Q: How does a nanobody grip a surface crowded with charged and polar side chains, which are already well served by water? That is the problem at this site on the protein with UniProt accession Q12XB4.

The target sequence: MLDFVGLGLFDEKDISLKGLEKIHNADKVYVEFYTSILMGTDLEKMEMLYKKKITVLSREDVEQHAEDWLVDAKDSNVVFLTGGDTMVSTTHVDLRLRAADMGIKTTLIHGASIASAICGLSGLQNYRFGKSVTIPHPYVSNRGVRVVSQTPYDTIKNNIEAGLHTAVFLDIDKDKGYMTVNQAMEILLEVEGKLGEGVMVDRLAVGIARAGSPSPVVKADYIEALRDYYLGGPLHIVVIPAELHFVEAEALVKLAGAPEGILENID

The starting nanobody, numbered sequentially rather than by an antibody scheme: EVQLVESGGGVVQPGGSLRLSCAASGFTVSDYYLYWYRQAAGIERELIASIYSYGITYYVDSVKGRFTISRDNSENTMYLQMNSLRAEDTGLYYCARVKYTYDSSGYRRYHFDHWGQGTLVTVSS

This is the structural model for those sequences.
């Protein structure tokens, strides 16, 4: 039997009681850290709290060599841990399909997802979000040309035109580190300077740091001002609101410190 | 040791062009906010252009469309391309490095920590 267990947002304590029960009854426990990272914990803290040995799987183990460890679930209880909520923003439905082909029963034990947490933290309505996007770190090509992705700008533009908010994930790279809200604002402004379409001019953004921690930071301001705001340590995420309903704007002012002037422009 | 050395100044006719260079040593130009200032006789230094991390540029209105700031990471040098020069562009041109601290409200406050010696630009008919 294979149980998929979501670890929630921040640390080892975010696991559900149902998830912890599955771990305690498991013969083998696997985790992957390549789709998400729990900033408030590490493998040692997880093993200490859960009182179980946990084997870390690589992307290759999960995507290319899944049968090497899935076979254990034919005759034993196997748990597969993922940050956030299982199946959300991952390709792990393929593991469920492979398991079904092998005659392995699967279950999902849910955890808190960043996709829902940003709605609560910002006060923005979940059904008013469009397609999400990731801002990658800029890089220098083999020919010395600086490459900055235009895709985040275009996604935000398309969502705004549709009246939809954009969840903007920020790149994580072993060499370049965790992208900050400050860096993300600078990248969006750079692309605006090249395109000149006005999408990022006088545009409100919401910076969120350490969602799920005891003291998350939520700050809303115009992109140029938010570029200069200190949110502290990782992980950071950005939300670009489209047209705001009055309650959404009020939430940004009162809960995220948005300029009060945004209330004057609401229908 | 942090140093900024401007060059490329000279005498040019109205409508002409010049390219100023700001060679940096002791730091990497792409890691800092860099500014061009100019000072005409009897006037305080004025900001004319800036380049930020990730390559974002800003220009004051009087030079927008005529001046272009850039940098070359392989040469660790910032540039100011000045086109369609006018007599009022005459002055001593400085480059400066900026760093920031956070104020009590959580916002950045920018501080100039190093300046070059300046390079003279004269636009005369």
């Amino acid at each position: 039997m294979l149980d998929f267990v979501g670890l929630g947002l921040f640390d080892e304590k975010d696991i559900s009681l149902k998830g912890l029960e599955k771990i305690h009854n498991a013969d083998k426990v696997y985790v992957e850290f390549y789709t998400s990272i729990l900033m408030g914990t590490d493998l040692e803290k997880m093993e200490m709290l859960y009182k179980k040995k946990i084997t870390v799987l690589s992307r290759e183990d999960v995507e290319q060599h899944a049968e090497d460890w899935l076979v254990d679930a034919k005759d034993s209880n196997v748990v597969f841990l993922t940050g956030g909520d299982t199946m959300v923003s991952t390709t792990h439905v393929d593991l469920r399909l492979r398991a079904a082909d092998m005659g392995i029963k699967t279950t999902l034990i849910h955890g808190a997802s960043i996709a829902s947490a940003i709605c609560g933290l910002s006060g923005l309505q979940n059904y008013r979000f469009g397609k999400s996007v990731t801002i990658p770190h800029p890089y220098v090509s083999n020919r010395g040309v600086r490459v900055v992705s235009q895709t985040p700008y275009d996604t935000i533009k398309n969502n705004i035109e549709a009246g939809l908010h954009t969840a903007v994930f920020l790149d994580i790279d072993k060499d370049k580190g965790y992208m900050t809200v400050n860096q993300a604002m600078e990248i969006l402004l750079e692309v605006e300077g090249k395109l000149g379409e006005g999408v990022m001019v006088d545009r409100l953004a919401v910076g969120i740091a350490r969602a799920g921690s005891p003291s998350p930071v939520v700050k809303a301001d115009y992109i140029e001002a938010l570029r200069d705001y200190y949110l502290g340590g990782p992980l950071h995420i950005v939300v670009i609101p489209a047209e705001l309903h009055f309650v959404e704007a009020e939430a940004l002012v009162k809960l995220a410190g948005a300029p009060e002037g945004i209330l004057e422009n609401i229908d | 040791e942090v140093q900024l050395v401007e060059s490329g100044g000279g005498v040019v006719q109205p409508g002409g062009s010049l390219r100023l260079s700001c060679a940096a040593s002791g730091f990497t130009v792409s890691d800092y906010y860099l500014y061009w200032y100019r000072q005409a006789a009897g006037i305080e230094r004025e900001l004319i252009a800036s380049i930020y991390s990730y390559g974002i540029t800003y220009y004051v209105d009087s030079v927008k469309g005529r001046f272009t700031i850039s940098r070359d990471n392989s040469e660790n040098t910032m540039y100011l391309q000045m086109n369609s020069l006018r007599a009022e562009d005459t002055g001593l041109y400085y480059c400066a490095r900026v760093k920031y601290t956070y104020d009590s409200s959580g916002y950045r406050r920018y501080h100039f920590d190093h300046w070059g010696q300046g390079t003279l630009v004269t636009v005369s008919s």

A: In general, it must replace the hydrogen bonds of displaced water and cover what nonpolar surface it can find. Here, helical target residues such as Glu186, Leu189, Glu190 and Arg227 lie alongside strands and loops. Every structure and binding outcome described here is computed, with no experimental measurement behind it. Each trial edits the reference, meaning the best design so far, and the starting design has no reliable predicted pose.

Q: Does I56N, in CDR2, make this a weaker binder in the predictions?

A: No, predicted binding stays equally poor. With either hydrophobic isoleucine or polar asparagine, the binder finds no convincing placement. The start remains the reference.

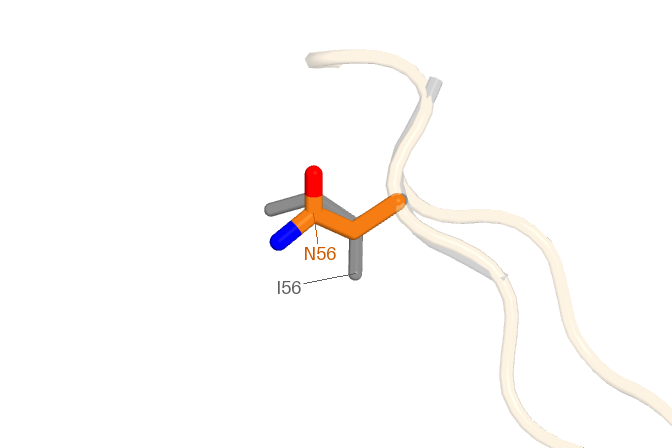
I56N, with the old binder laid onto the new pose, the old side chain gray and the new orange; target residues, blue in close-ups, are too distant to draw. Throughout, dashed lines are the polar contacts of just the one model drawn; only those that persist from model to model count as bonds in the text.

Q: Is the interaction likely to be reinforced by Y102I, in CDR3?

A: No, it is predicted to be left as poor as before. Exchanging an aromatic ring for a branched aliphatic group yields no dependable pose, so the edit is dropped.

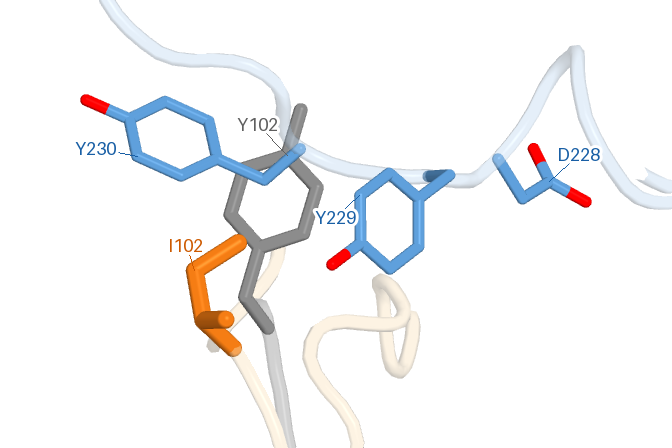
Y102I, with target Asp228, Tyr229 and Tyr230.

Q: If we make S53H and I56T in CDR2, do we lose predicted affinity?

A: No, it is predicted to stay at the same poor level. Adding an imidazole at one position and a small hydroxyl side chain at the other leaves the placement unresolved. The reference is unchanged.

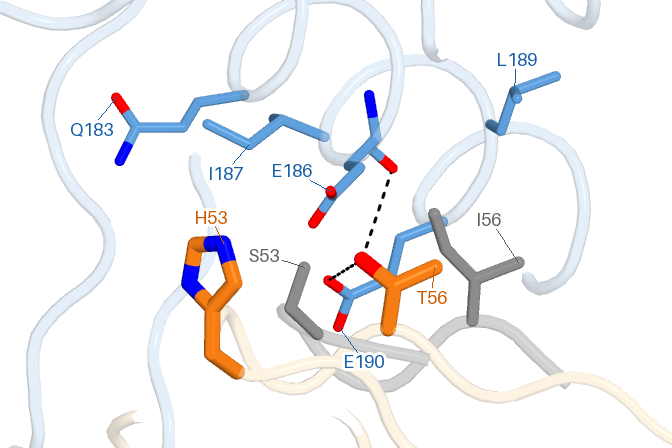
S53H and I56T, with target Gln183, Glu186, Ile187, Leu189 and Glu190.

Q: Say whether I56T alone hurts or helps modelled binding.

A: It helps, and this predicted gain makes it the reference. Where Ile56 gave no trustworthy pose, binder Thr56 hydrogen-bonds to target Glu186 and rests against Glu186 and Glu190. Threonine keeps isoleucine's branching but offers a hydroxyl, which plausibly suits the carboxylate. Polarity alone seems insufficient, since asparagine brought no gain. The previous trial also suggests that S53H cancels the benefit.

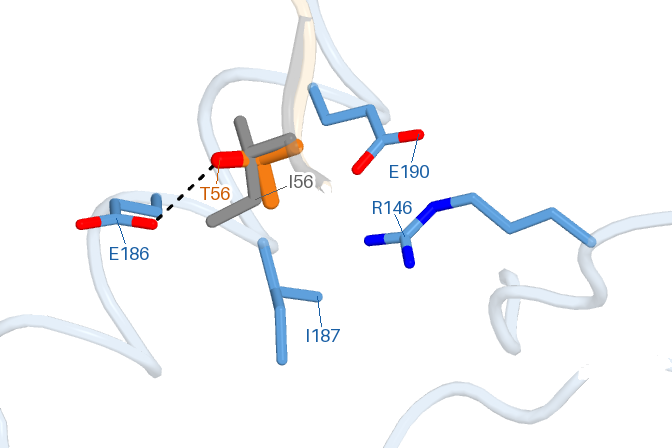
I56T, with the old binder laid onto the new pose, and target Arg146, Glu186, Ile187 and Glu190.

Q: Do S50Y in CDR2 and Y102W in CDR3 make a weaker predicted binder?

A: Yes, it is predicted to be far weaker, and neither edit is kept. In the reference, binder Ser50 has no lasting contact, while Tyr102 lies against target Tyr230. A larger indole might fit badly there, but the new contacts are unknown and the two effects cannot be separated.

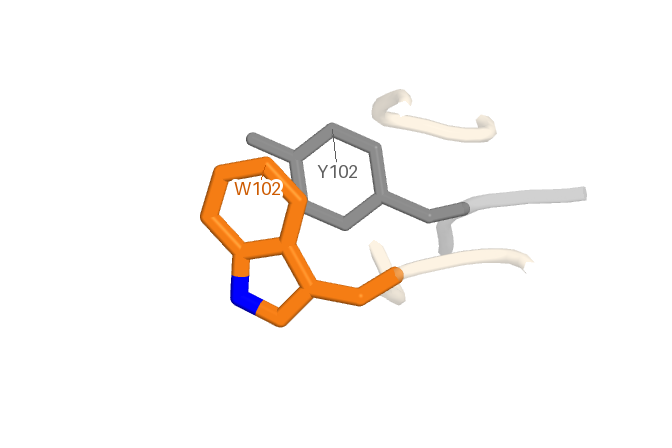
Y102W, with the old binder laid onto the new pose and no target residue near enough to draw.

Q: Is S50Y likely to reinforce the interaction when paired with Y58W, also in CDR2?

A: No, the pair is predicted to undermine it slightly. Binder Tyr50 just grazes target Arg227, and Trp58, like the tyrosine before it, finds no steady partner. The added bulk buys almost no contact, though that does not explain the small loss. The reference stands.

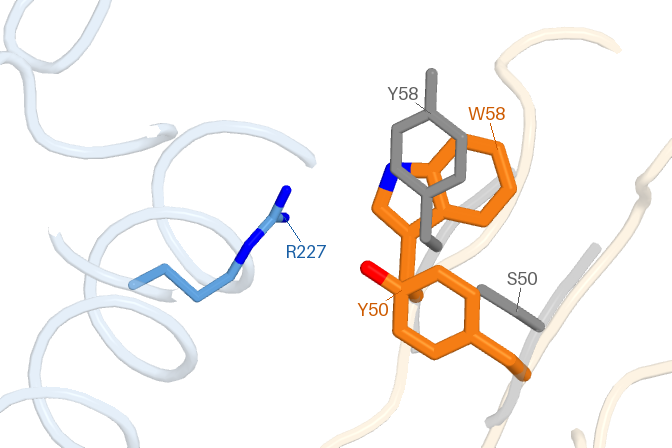
S50Y and Y58W, with target Arg227.

Q: If we make S50Y with Y58R, do we lose predicted affinity?

A: No, we gain a great deal in the prediction, and both edits join Thr56 in the reference. Unlike Tyr58, binder Arg58 engages the target, lying against Leu189 and forming a salt bridge with Glu224, despite the like charge of Arg227 nearby. Binder Tyr50 again only brushes target Arg227. Elsewhere, binder Tyr52 gains packing against that arginine, while binder Tyr33 loses its hydrogen bond to target Glu186.

Only position 58 differs from the previous trial, so arginine is favored over tryptophan in this setting, perhaps because its flexible chain reaches both a nonpolar patch and a charge.

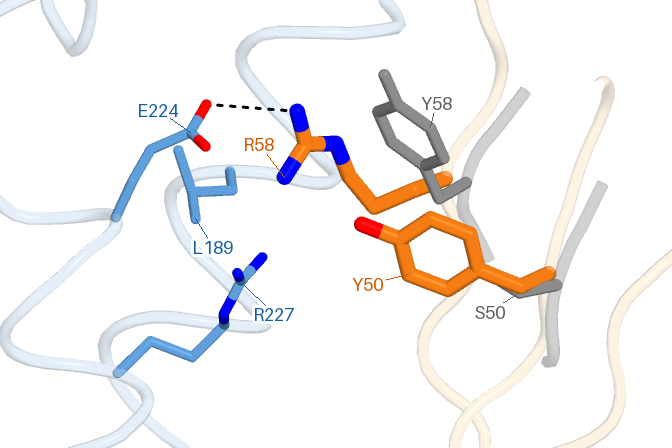
S50Y and Y58R, with target Leu189, Glu224 and Arg227.

Q: Say whether G55W and T57N in CDR2, with Y102K in CDR3, hurt or help modelled binding.

A: They hurt it badly in the prediction and are discarded. Before, binder Gly55 and Thr57 lightly touched target Arg146 and Glu190, respectively, and binder Tyr102 met target Tyr230. Now no credible pose remains. Tryptophan may crowd a place suited to glycine, or lysine may forfeit aromatic packing, but no single cause is isolated.

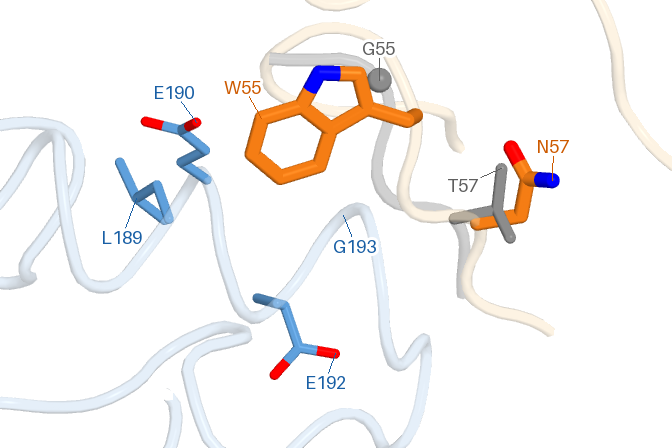
G55W and T57N, with the old binder laid onto the new pose, and target Leu189, Glu190, Glu192 and Gly193.

Q: Do R58N and the framework edit D61R weaken predicted binding?

A: No, predicted binding is about unchanged, so the reference stays. Binder Asn58 loses the salt bridge and only skims target Leu189, while position 61 has no steady contact either way. Binder Lys64 gains a hydrogen bond to the backbone of target Gly193, and binder Thr56 stops packing against target Glu190. These changes may offset each other, or the salt bridge may be worth little with a like charge so close.

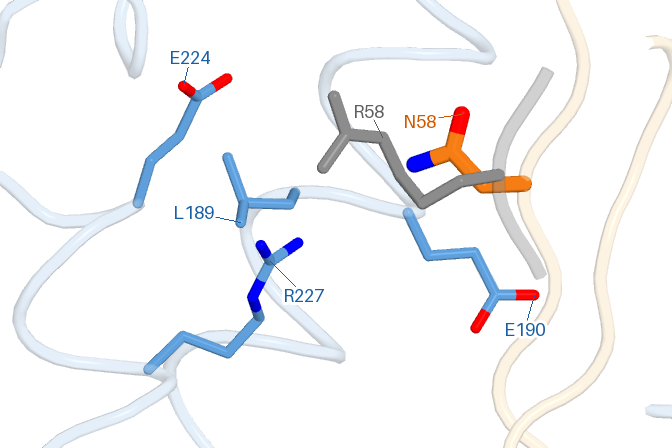
R58N, with target Leu189, Glu190, Glu224 and Arg227.

Q: Is the interaction likely to be reinforced by D31E in CDR1, R58Y in CDR2 and R109T in CDR3?

A: No, it is predicted to be left much as it is, and none is carried forward. Binder positions 31 and 109 lack stable contacts before and after, and Tyr58 gives up those of arginine. A hydrogen bond to target Arg227 passes from binder Tyr52 to Tyr50, and binder Thr56 loses its packing with target Glu190. Arg58 therefore looks dispensable here, which cautions against crediting the earlier large gain to its salt bridge alone.

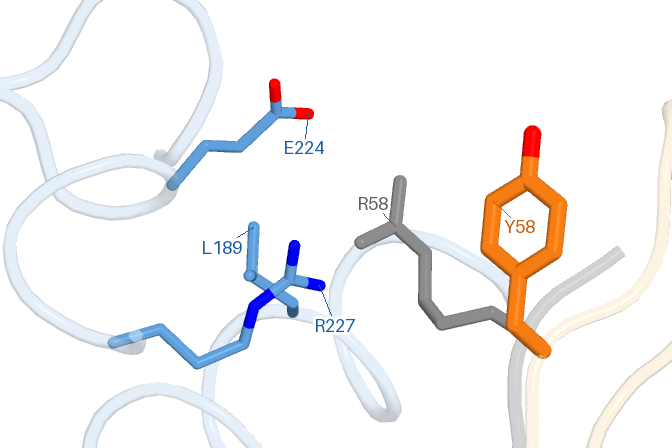
R58Y, with target Leu189, Glu224 and Arg227.

Q: If we make T56S, T57H and R58F, all in CDR2, does predicted affinity fall?

A: No, predicted affinity rises, and all three enter the reference. Binder Ser56 keeps the hydrogen bond and packing with target Glu186, but sheds threonine's contacts with Ile187 and Glu190. Binder His57 stays peripheral, grazing target Arg146 as well as Glu190. Binder Phe58 gives up the salt bridge and lies across target Glu186, Leu189 and Glu190. Binder Tyr54 also gains packing against target Glu186, while binder Tyr52 loses its hydrogen bond to target Arg227.

The phenyl ring plausibly covers the leucine and the glutamates' methylene groups without charge repulsion, though the credit belongs to the three edits together.

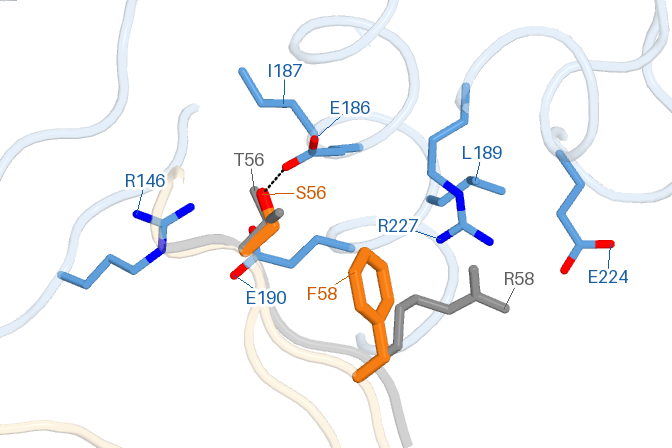
T56S and R58F, with target Arg146, Glu186, Ile187, Leu189, Glu190, Glu224 and Arg227.

Q: Say whether S56K hurts or helps modelled binding.

A: It is predicted to hurt severely, so Ser56 stays. The serine hydrogen-bonded to target Glu186, whereas the lysine variant has no reliable pose. A positive charge might seem attractive beside glutamates, but this position appears to need a short hydroxyl side chain, and lysine is probably too long.

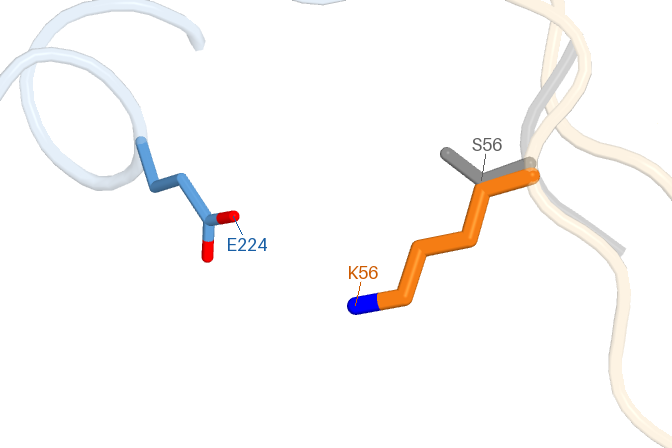
S56K, with the old binder laid onto the new pose, and target Glu224.

Q: Does R109K, in CDR3, make a weaker predicted binder?

A: No, predicted binding is essentially unchanged. Neither side chain holds a contact with the target, and the charge is conserved, which fits a neutral result. The reference keeps Arg109.

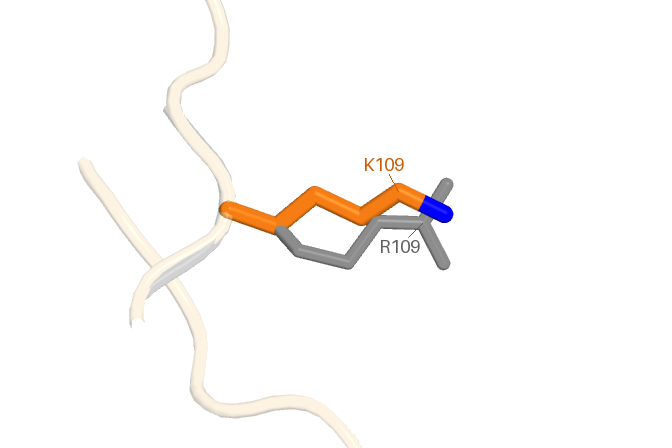
R109K, with no target residue near enough to draw.

Q: Are Y50F and S56T likely to reinforce the interaction?

A: No, they are predicted to undermine it greatly, and both are dropped. Binder Tyr50 had only a glancing contact with target Arg227, and binder Ser56 bonded to target Glu186. After the edits, the pose is uncertain. Those contacts do not explain so large a loss, especially as threonine served earlier. Tyrosine's hydroxyl may matter, or threonine's methyl may fit poorly beside binder His57 and Phe58.

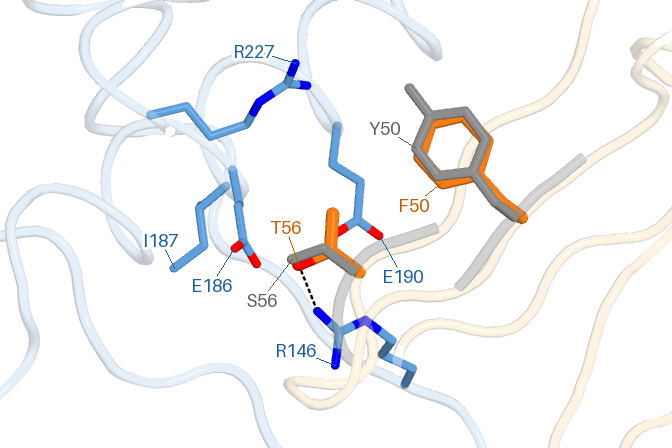
Y50F and S56T, with target Arg146, Glu186, Ile187, Glu190 and Arg227.

Q: Which design comes out best overall?

A: The one from the eleventh trial, carrying S50Y, I56S, T57H and Y58F relative to the start. Its predicted binding is far better than the start's, with moderate confidence in the modelled interface.

Its sequence: EVQLVESGGGVVQPGGSLRLSCAASGFTVSDYYLYWYRQAAGIERELIAYIYSYGSHFYVDSVKGRFTISRDNSENTMYLQMNSLRAEDTGLYYCARVKYTYDSSGYRRYHFDHWGQGTLVTVSS

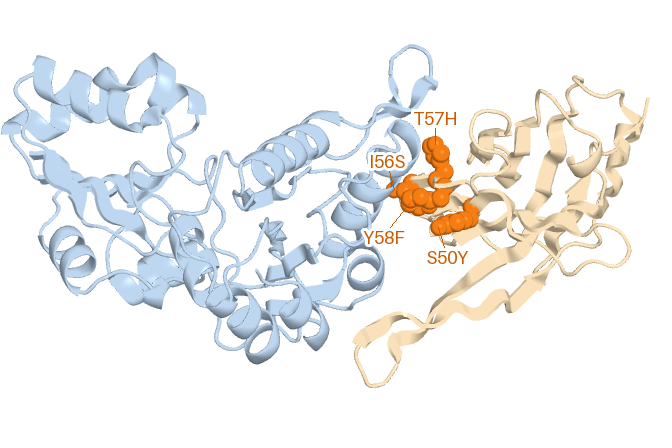
The whole final complex, with the target pale blue, the binder pale orange and side chains that differ from the start as orange spheres.

Q: What does this target want from a binder?

A: The predictions favor a CDR2 gathered around target Glu186. That means a small hydroxyl side chain at binder position 56 to hydrogen-bond with it, and aromatic rings at 52, 54 and 58 to pack against it. Binder Tyr54 also hydrogen-bonds to target His137, and the backbone of binder Gly55 to target Arg146. Position 58 tolerates several side chains, with phenylalanine favored in company with Tyr50, Ser56 and His57.

CDR3 supplies a second modelled patch, largely untested by single edits. Binder Tyr102 rests on target Tyr230, binder Tyr107 hydrogen-bonds to target Lys219 and Asp221, and binder Tyr110 to target Asp228. Binder Gly106 and Arg108 pair backbone to backbone with target Tyr230 and Asp228, respectively.

The predictions argue against lysine, isoleucine or asparagine at binder position 56, and histidine at 53. With less certainty, because the edits came in groups, they also discourage bulk at 55, replacing Tyr102, and combining Phe50 with Thr56. On this charged surface, they favor well-placed hydroxyls and aromatic packing over simply adding opposite charges.